Client: The target is a bacterial DUF6398 domain-containing protein: MNKTISVPKKMEEKYNEIATIIEEFCSVHLNKEYEQLCLQLCAALCRKRPSPLEKGRANTWACGIVHAIGTANFLFDSSQHPTITPKELYEGFGVSGGTGSSKSKQIRDLMKIDYFNTDWALPSKLADNPMVWMISVNGFAIDARNAPKEIQEHAYKMGIIPYIPE

The starting design is a 77-residue minibinder: SLSPEERRIIAKAIDVARERNGSIKRILGVDEFYFDEEEDLYVLSARALLKNGFRLLIIMEISKDGDVLSYLPMREV

In silico complex, binder last:
Amino acid sequence: MNKTISVPKKMEEKYNEIATIIEEFCSVHLNKEYEQLCLQLCAALCRKRPSPLEKGRANTWACGIVHAIGTANFLFDSSQHPTITPKELYEGFGVSGGTGSSKSKQIRDLMKIDYFNTDWALPSKLADNPMVWMISVNGFAIDARNAPKEIQEHAYKMGIIPYIPE
Amino acid sequence: SLSPEERRIIAKAIDVARERNGSIKRILGVDEFYFDEEEDLYVLSARALLKNGFRLLIIMEISKDGDVLSYLPMREV
């Protein structure tokens, strides 16, 4: 996983345009942790060959990036902090829900971002977020941190939990 | 037995689950659906198969208006 903010020289102008929009949104609605991760994702997209960010409006891509990181971190679940609705997200970037959702899906597919990929998890959520640790055993919801060691080891070997807790 | 409105709520919630998790190959079934009087919301439990072969247990909390308030997917160990 490459999470640097390094971008190719040809993409610097586009990166800066999108980054400014992301920073403005995150400062008002989210936090620095979200901002950092979104900027890292933006830089990673700039490094793609070809980069999808070469064309299209900067606010549309900013929306897609924040939405994709939000999806990976349960932003749209009202139990989370911070949280916002998808409608609030789209309105904050001045894009339609269809456009924002479509860009987010494009980014998530390209970068393999989903609920279970911890590469784009916020550091604060990895340790404390029950959605990272909740597993099903024989049809029952169990917090893997409280499961027997044999179950923890099996879940870790399967790639379901990020590490075996002590 | 489920009312027509309850069936629509379940169908809407399943659609939301598929939209939020594109890795879902198919919904295997709904295990539980009930109204929690204390929390004033529906609880839905469903099983799914992912495209990569993992099975999921999905638990959702749903407003009485049918909006999904929380979504917890868990892979079967």
């Amino acid at each position: 996983m490459n999470k640097t903010i390094s971008v190719p020289k040809k993409m610097e102008e586009k990166y800066n345009e999108i980054a400014t929009i992301i920073e403005e949104f995150c400062s008002v609605h989210l936090n620095k942790e979200y901002e950092q991760l979104c900027l890292q994702l933006c830089a990673a997209l700039c490094r793609k060959r070809p980069s999808p960010l070469e064309k299209g409006r900067a606010n549309t891509w900013a929306c897609g990036i924040v939405h994709a990181i939000g999806t990976a971190n349960f932003l749209f679940d009202s139990s989370q902090h911070p949280t916002i609705t998808p409608k609030e997200l789209y309105e904050g970037f001045g894009v339609s829900g269809g456009t924002g959702s479509s860009k987010s899906k494009q980014i998530r597919d390209l970068m393999k971002i989903d609920y279970f990929n911890t590469d784009w998890a916020l550091p604060s959520k990895l340790a404390d977020n029950p959605m990272v640790w909740m597993i099903s055993v024989n049809g029952f919801a169990i917090d893997a941190r409280n499961a027997p060691k044999e179950i923890q080891e099996h879940a870790y070997k399967m790639g379901i939990i990020p590490y075996i807790p002590e | 037995s489920l009312s027509p409105e309850e069936r629509r709520i379940i169908a809407k919630a399943i659609d939301v689950a598929r939209e939020r998790n594109g890795s879902i190959k198919r919904i295997l079934g709904v295990d539980e659906f009930y109204f929690d009087e204390e929390e004033d919301l529906y609880v839905l439990s469903a099983r799914a198969l992912l495209k990569n072969g993992f099975r999921l247990l999905i638990i959702m909390e749903i407003s009485k208006d049918g909006d999904v308030l929380s979504y917890l997917p868990m892979r079967e160990v």

How does it sit?

Consultant: The structures and binding outcomes here all come from computation, not measurement. The binder's fourth strand and following loop, Tyr71 to Val77, run across the target's Tyr115, Phe116 and Met134 to Ser136. Binder Arg75 and Val77 form backbone hydrogen bonds with target Ser136, while binder Phe54 covers target Met158 and Ile160. This design is the first parent, the best so far against which each variant is compared.

Client: How would binding shift with M74L?

Consultant: It would likely weaken sharply. Binder Met74, in the fourth strand, rests against target Met134, Ile135 and Ala141. Leucine is also hydrophobic, but this variant has no reliable placement, so the cause is unclear.

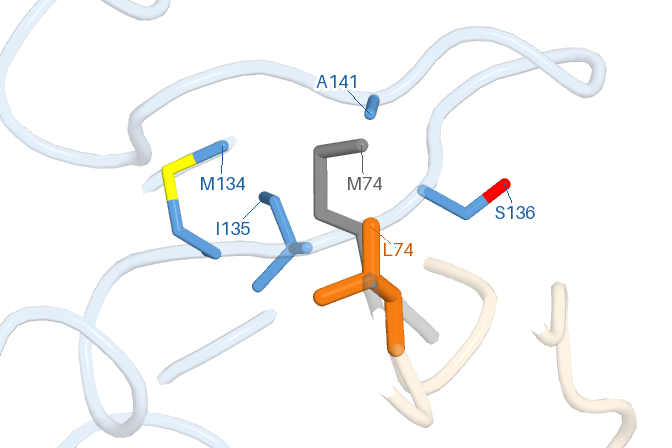
M74L beside target Met134, Ile135, Ser136 and Ala141, with the old side chain gray, the new one orange and the target blue. Here and below, any dashes link polar atoms that lie close in one sampled model; the description keeps to bonds found in a majority of the models.

Client: Imagine the parent with S70D/L72Q/M74L. How would affinity compare?

Consultant: Predicted affinity is far lower, again without a dependable pose. In the same strand, binder Ser70 grazes target Asp77, so aspartate might be repelled, and glutamine makes the contact with target Met131 and Met134 more polar. M74L alone could account for the loss, though.

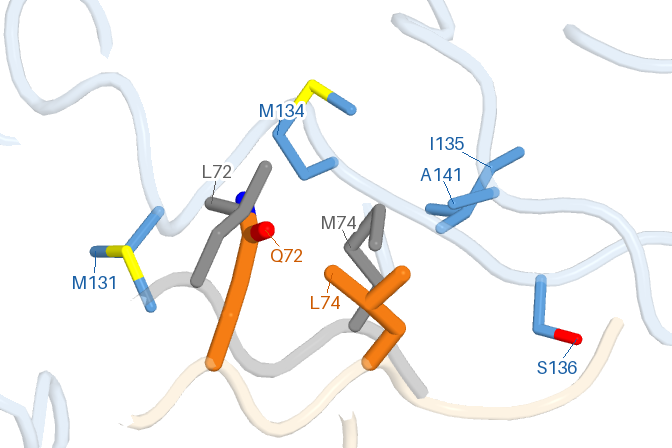
M74L and L72Q with target Met131, Met134, Ile135, Ser136 and Ala141.

Client: Is R75L a gain-of-affinity mutation?

Consultant: No, predicted affinity drops steeply and the pose becomes uncertain. Binder Arg75 lies against target Phe116 and Ile160 and hydrogen-bonds to the Ile160 backbone. Leucine lacks that reach and cannot make the side-chain bond, which may explain the loss.

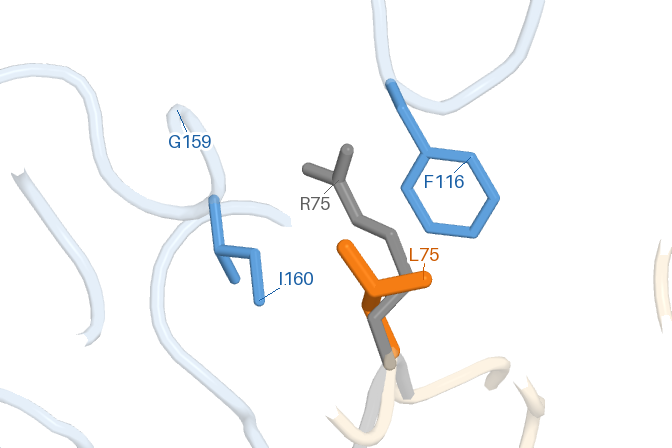
R75L laid onto the parent's pose, with target Phe116, Gly159 and Ile160.

Client: What would E19D/G22S do to binding?

Consultant: It would probably strengthen. Neither binder position had a steady contact. Now Asp19, in the first helix, forms a salt bridge and a backbone hydrogen bond with target Arg108, and Ser22, in the next loop, hydrogen-bonds to target Asp109. Either could help on this charged patch. This becomes the parent.

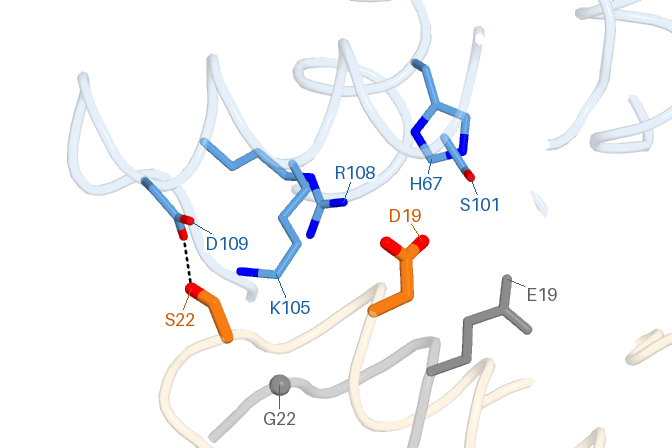
E19D and G22S with target His67, Ser101, Lys105, Arg108 and Asp109.

Client: How would a version differing only by P73W compare?

Consultant: Its expected affinity is much lower, with no trustworthy pose. Binder Pro73 nestles against the target's Tyr115 and Phe116 rings. Proline's compact shape and constrained backbone may suit that spot better than a bulky indole.

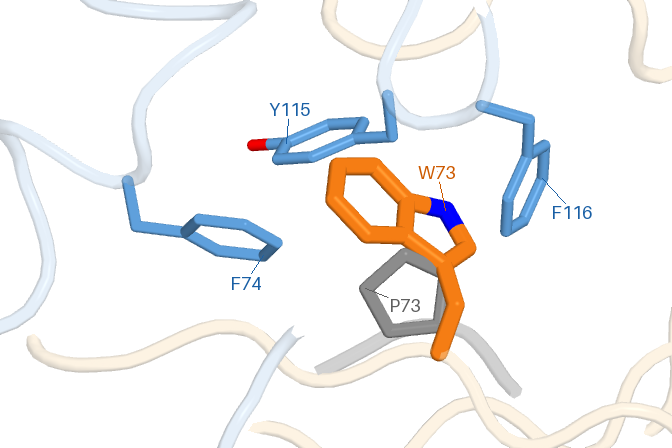
P73W laid onto the parent's pose, with target Phe74, Tyr115 and Phe116.

Client: Does N21M/Y71F/M74L gain affinity?

Consultant: Yes, predicted affinity improves, and this becomes the parent. In the binder's loop, Asn21 touched target Tyr115, and the more hydrophobic Met21 reaches Phe116 too. Binder Phe71 stays against target Tyr115 and adds a backbone hydrogen bond to Asp77. Binder Leu74 keeps methionine's contacts, so its earlier failure seems to depend on context. No single mutation can take the credit.

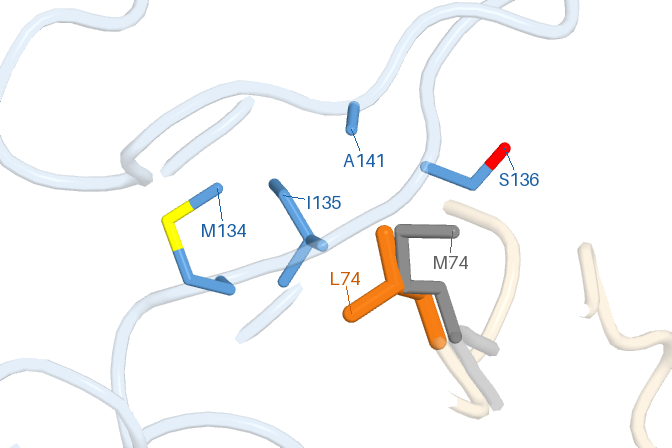
M74L with target Met134, Ile135, Ser136 and Ala141.

Client: How would binding respond to D19E/L50V/E76S?

Consultant: It would likely weaken greatly. Binder Glu19 keeps the backbone bond to target Arg108 and adds a hydrogen bond to Ser101. But binder Val50, in the second strand, loses leucine's faint touch on target Phe116, and binder Ser76 only skims target Ser136, where glutamate sat firmly. Shortening those two side chains may be the cost.

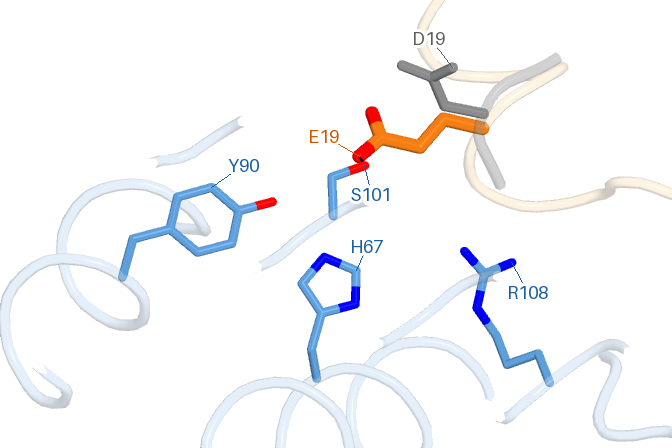
D19E with target His67, Tyr90, Ser101 and Arg108.

Client: Picture the parent with L50Y/L69W. Where would affinity stand?

Consultant: Far lower, by prediction. Binder Tyr50 meets target Phe116 more fully, and Trp69, in the fourth strand, keeps leucine's backbone bond to target Ser78. Binder Phe71 loses its bond to target Asp77, but the contacts don't explain so large a drop.

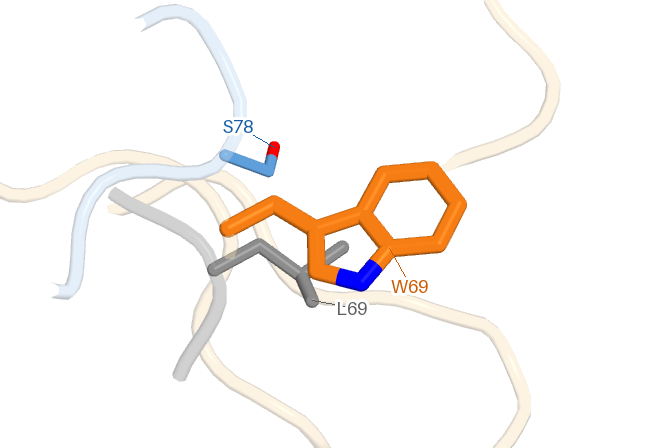
L69W with target Ser78.

Client: Would M21L/V77I raise affinity?

Consultant: No, it is predicted to fall substantially. Binder Leu21 keeps methionine's aromatic partners. At the binder's tip, Ile77 retains the backbone bond to target Ser136 but trades Ile135 for Val137 and Met158. The larger side chain may sit less well there, though neither mutation appears alone.

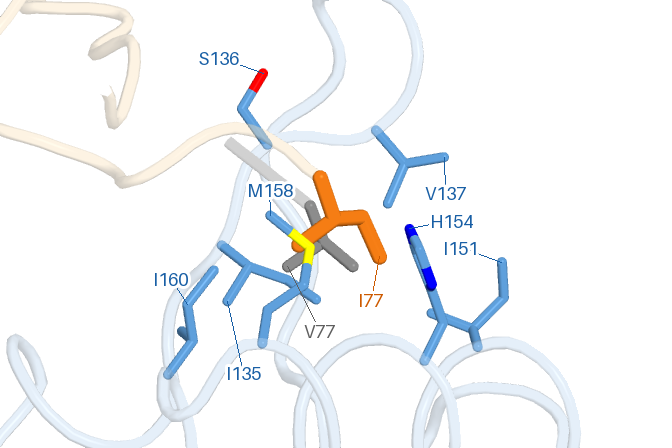
V77I with target Ile135, Ser136, Val137, Ile151, His154, Met158 and Ile160.

Client: Which way would R20Y/S22D move binding?

Consultant: It would probably weaken a great deal. Binder position 20, in the first helix, swaps target Phe76 for His67 and Tyr115. Binder Asp22 gains a salt bridge to target Lys105 but puts negative charge near Asp109, serine's former partner. That repulsion may contribute, as may lost backbone bonds to target Asp77 and Ser78.

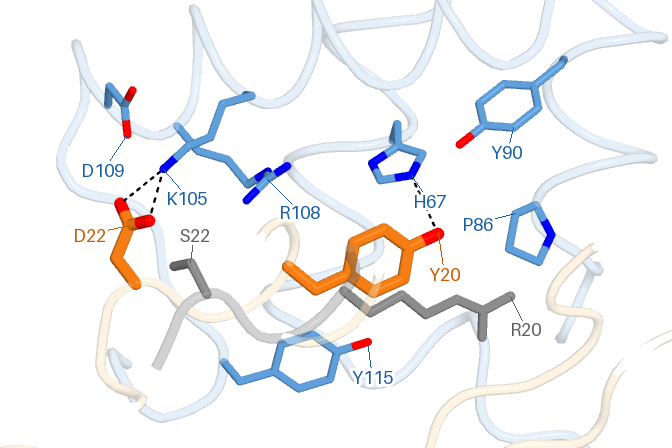
R20Y and S22D with target His67, Pro86, Tyr90, Lys105, Arg108, Asp109 and Tyr115.

Client: Suppose the only change is R20L. How does affinity compare?

Consultant: Predicted affinity is higher, making this the parent. Binder Leu20 keeps arginine's contact with target Phe76 and the backbone bond to Arg108. A compact, uncharged side chain plausibly suits a site between an aromatic ring and a positive charge. Elsewhere, binder Glu61 gains a hydrogen bond to target Ser78, while binder Ser22, Leu69 and Phe71 lose theirs to target Asp109, Ser78 and Asp77.

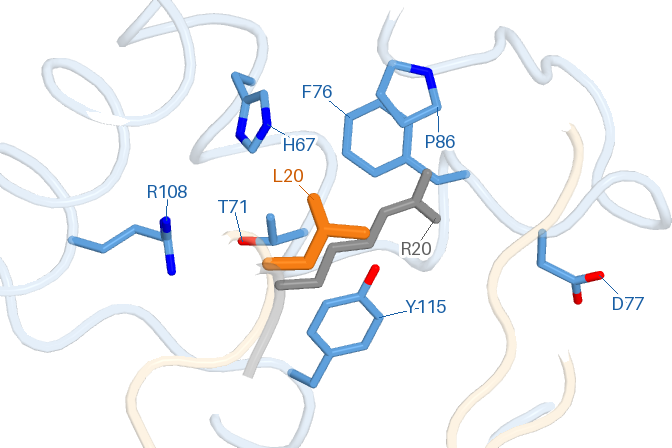
R20L with target His67, Thr71, Phe76, Asp77, Pro86, Arg108 and Tyr115.

Client: Is L20F/P73Y/R75K a gain in affinity?

Consultant: No, the prediction is a heavy loss with no settled pose. Binder position 20 grows beside target Phe76, tyrosine replaces the proline against target Phe74, Tyr115 and Phe116, and lysine may not reproduce arginine's bond to target Ile160. Any could be responsible.

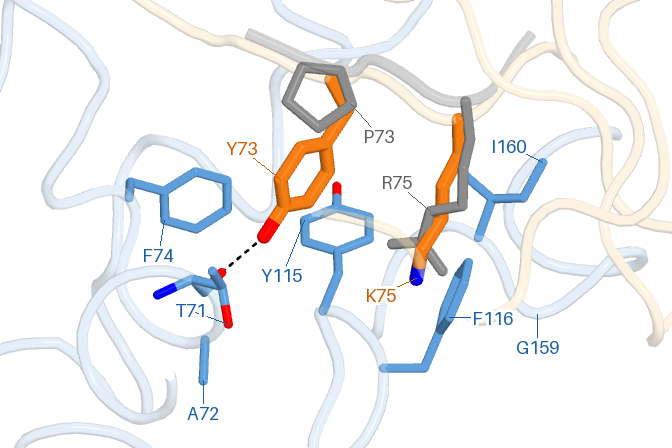
R75K and P73Y with target Thr71, Ala72, Phe74, Tyr115, Phe116, Gly159 and Ile160.

Client: How would binding change with D19W?

Consultant: It would likely weaken markedly. Binder Trp19 keeps aspartate's contacts with target Ser101 and Arg108 and spreads onto Ser102 and Lys105. This polar, positively charged patch probably prefers a small acid to a large ring, despite the added contact.

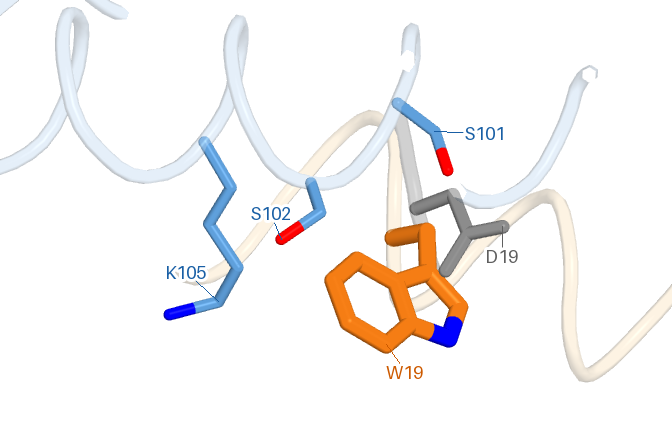
D19W with target Ser101, Ser102 and Lys105.

Client: Imagine F54Y/L72N/E76Q. How would it compare with the parent?

Consultant: Expected affinity is far lower, and the placement is unreliable. Binder Phe54, in the third strand, gains a hydroxyl beside hydrophobic target Met158 and Ile160. Binder Leu72, now against target Phe74 and Asp77, turns polar, and binder Glu76 loses its charge beside target Ser136. Their effects can't be separated.

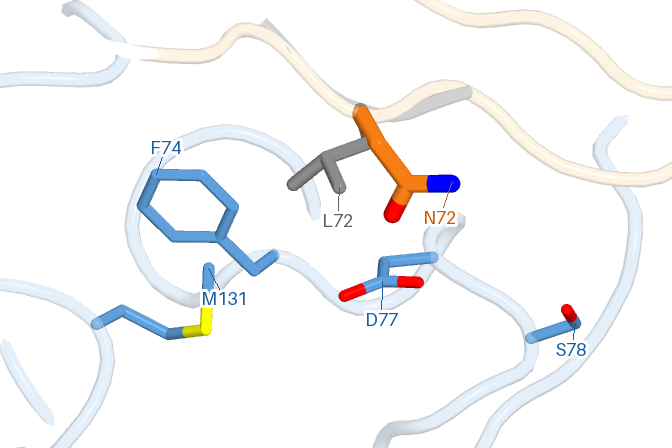
L72N laid onto the parent's pose, with target Phe74, Asp77, Ser78 and Met131.

Client: Does F71V/P73T improve affinity?

Consultant: No, predicted affinity falls sharply, with no credible pose. Binder Phe71 leans on target Tyr115 and shares a backbone bond with Phe76. Losing both its ring and proline's probably leaves a poorer match to the target's aromatic cluster.

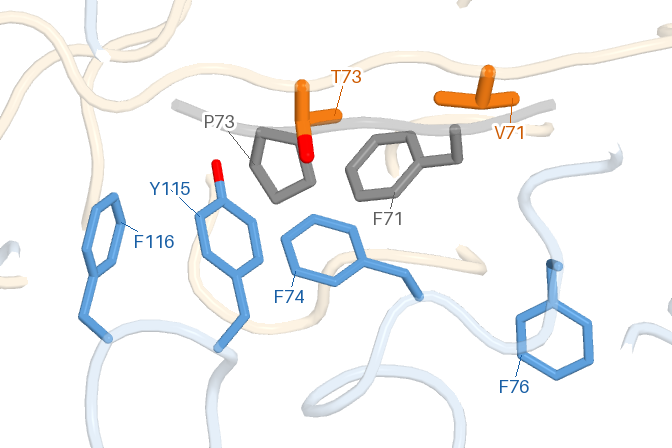
P73T and F71V with target Phe74, Phe76, Tyr115 and Phe116.

Client: How would binding shift with R75W/E76L?

Consultant: It would probably weaken severely, and the pose is doubtful. Tryptophan is unlikely to copy binder Arg75's bond to target Ile160, and leucine puts a nonpolar group beside target Ser136. Polar groups may matter here.

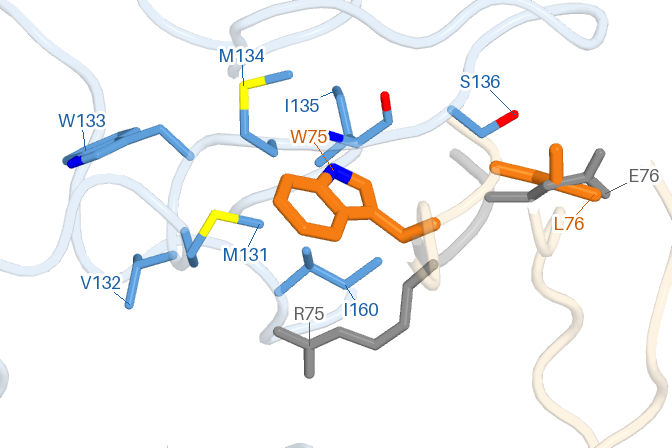
R75W and E76L laid onto the parent's pose, with target Met131 through Ser136 and Ile160.

Client: Take the parent with just P73D. What of its affinity?

Consultant: It is predicted to be much lower, without a reliable placement. Aspartate would bring charge among target Phe74, Tyr115 and Phe116. Since tryptophan also fares badly, proline's shape probably matters beyond its lack of charge.

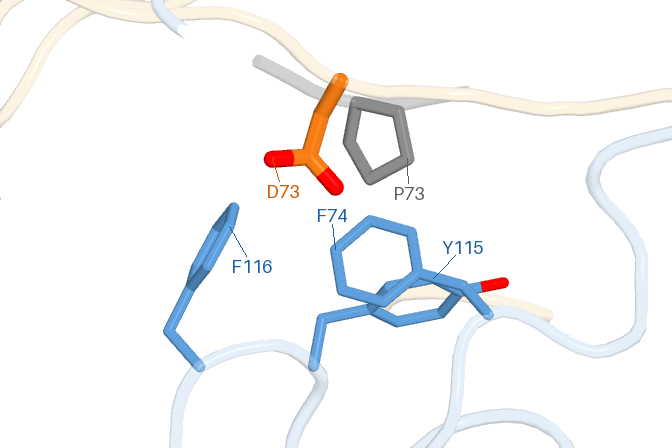
P73D laid onto the parent's pose, with target Phe74, Tyr115 and Phe116.

Client: Is D67E/P73L a gain-of-affinity change?

Consultant: No, it greatly reduces predicted affinity. In a binder loop, Glu67 loses aspartate's salt bridge to target Lys87. Binder Leu73 touches target Tyr115 and makes a backbone bond to it, but gives up Phe74 and Phe116. Both losses plausibly count.

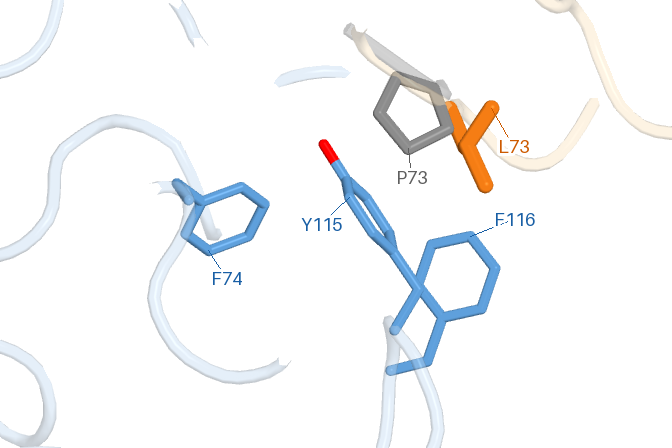
P73L with target Phe74, Tyr115 and Phe116.

Client: Which design is best overall?

Consultant: The one carrying E19D/R20L/N21M/G22S/Y71F/M74L, which has a confidently modelled interface and is predicted to bind far better than the start: SLSPEERRIIAKAIDVARDLMSSIKRILGVDEFYFDEEEDLYVLSARALLKNGFRLLIIMEISKDGDVLSFLPLREV

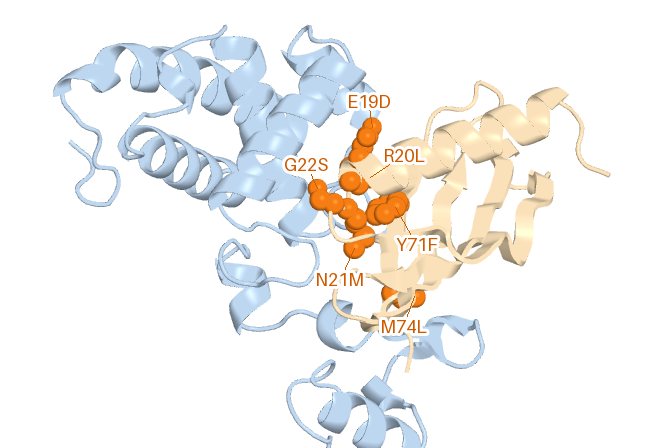
The final complex, with the target pale blue, the binder pale orange and the side chains that differ from the start as orange spheres.

Client: What does this target want from a binder?

Consultant: The predictions favor a strand lying along the target's aromatic cluster, with binder Pro73 against its rings and Arg75 reaching the backbone of target Ile160. The best design flanks them with hydrophobic side chains at binder positions 54, 71, 72, 74 and 77, and keeps backbone bonds to target Phe76 and Ser136. Leucine at 74 suits only some backgrounds.

Around the binder's first helix, they favor a small acid at 19 near target Arg108 and leucine at 20 against target Phe76. Binder Met21, Ser22, Asp67 and Glu76 are worth keeping, though their evidence comes from combined mutations. The predictions argue against replacing binder Pro73 or Arg75, putting a bulky ring at 19 and, less certainly, placing negative charge near target Asp109.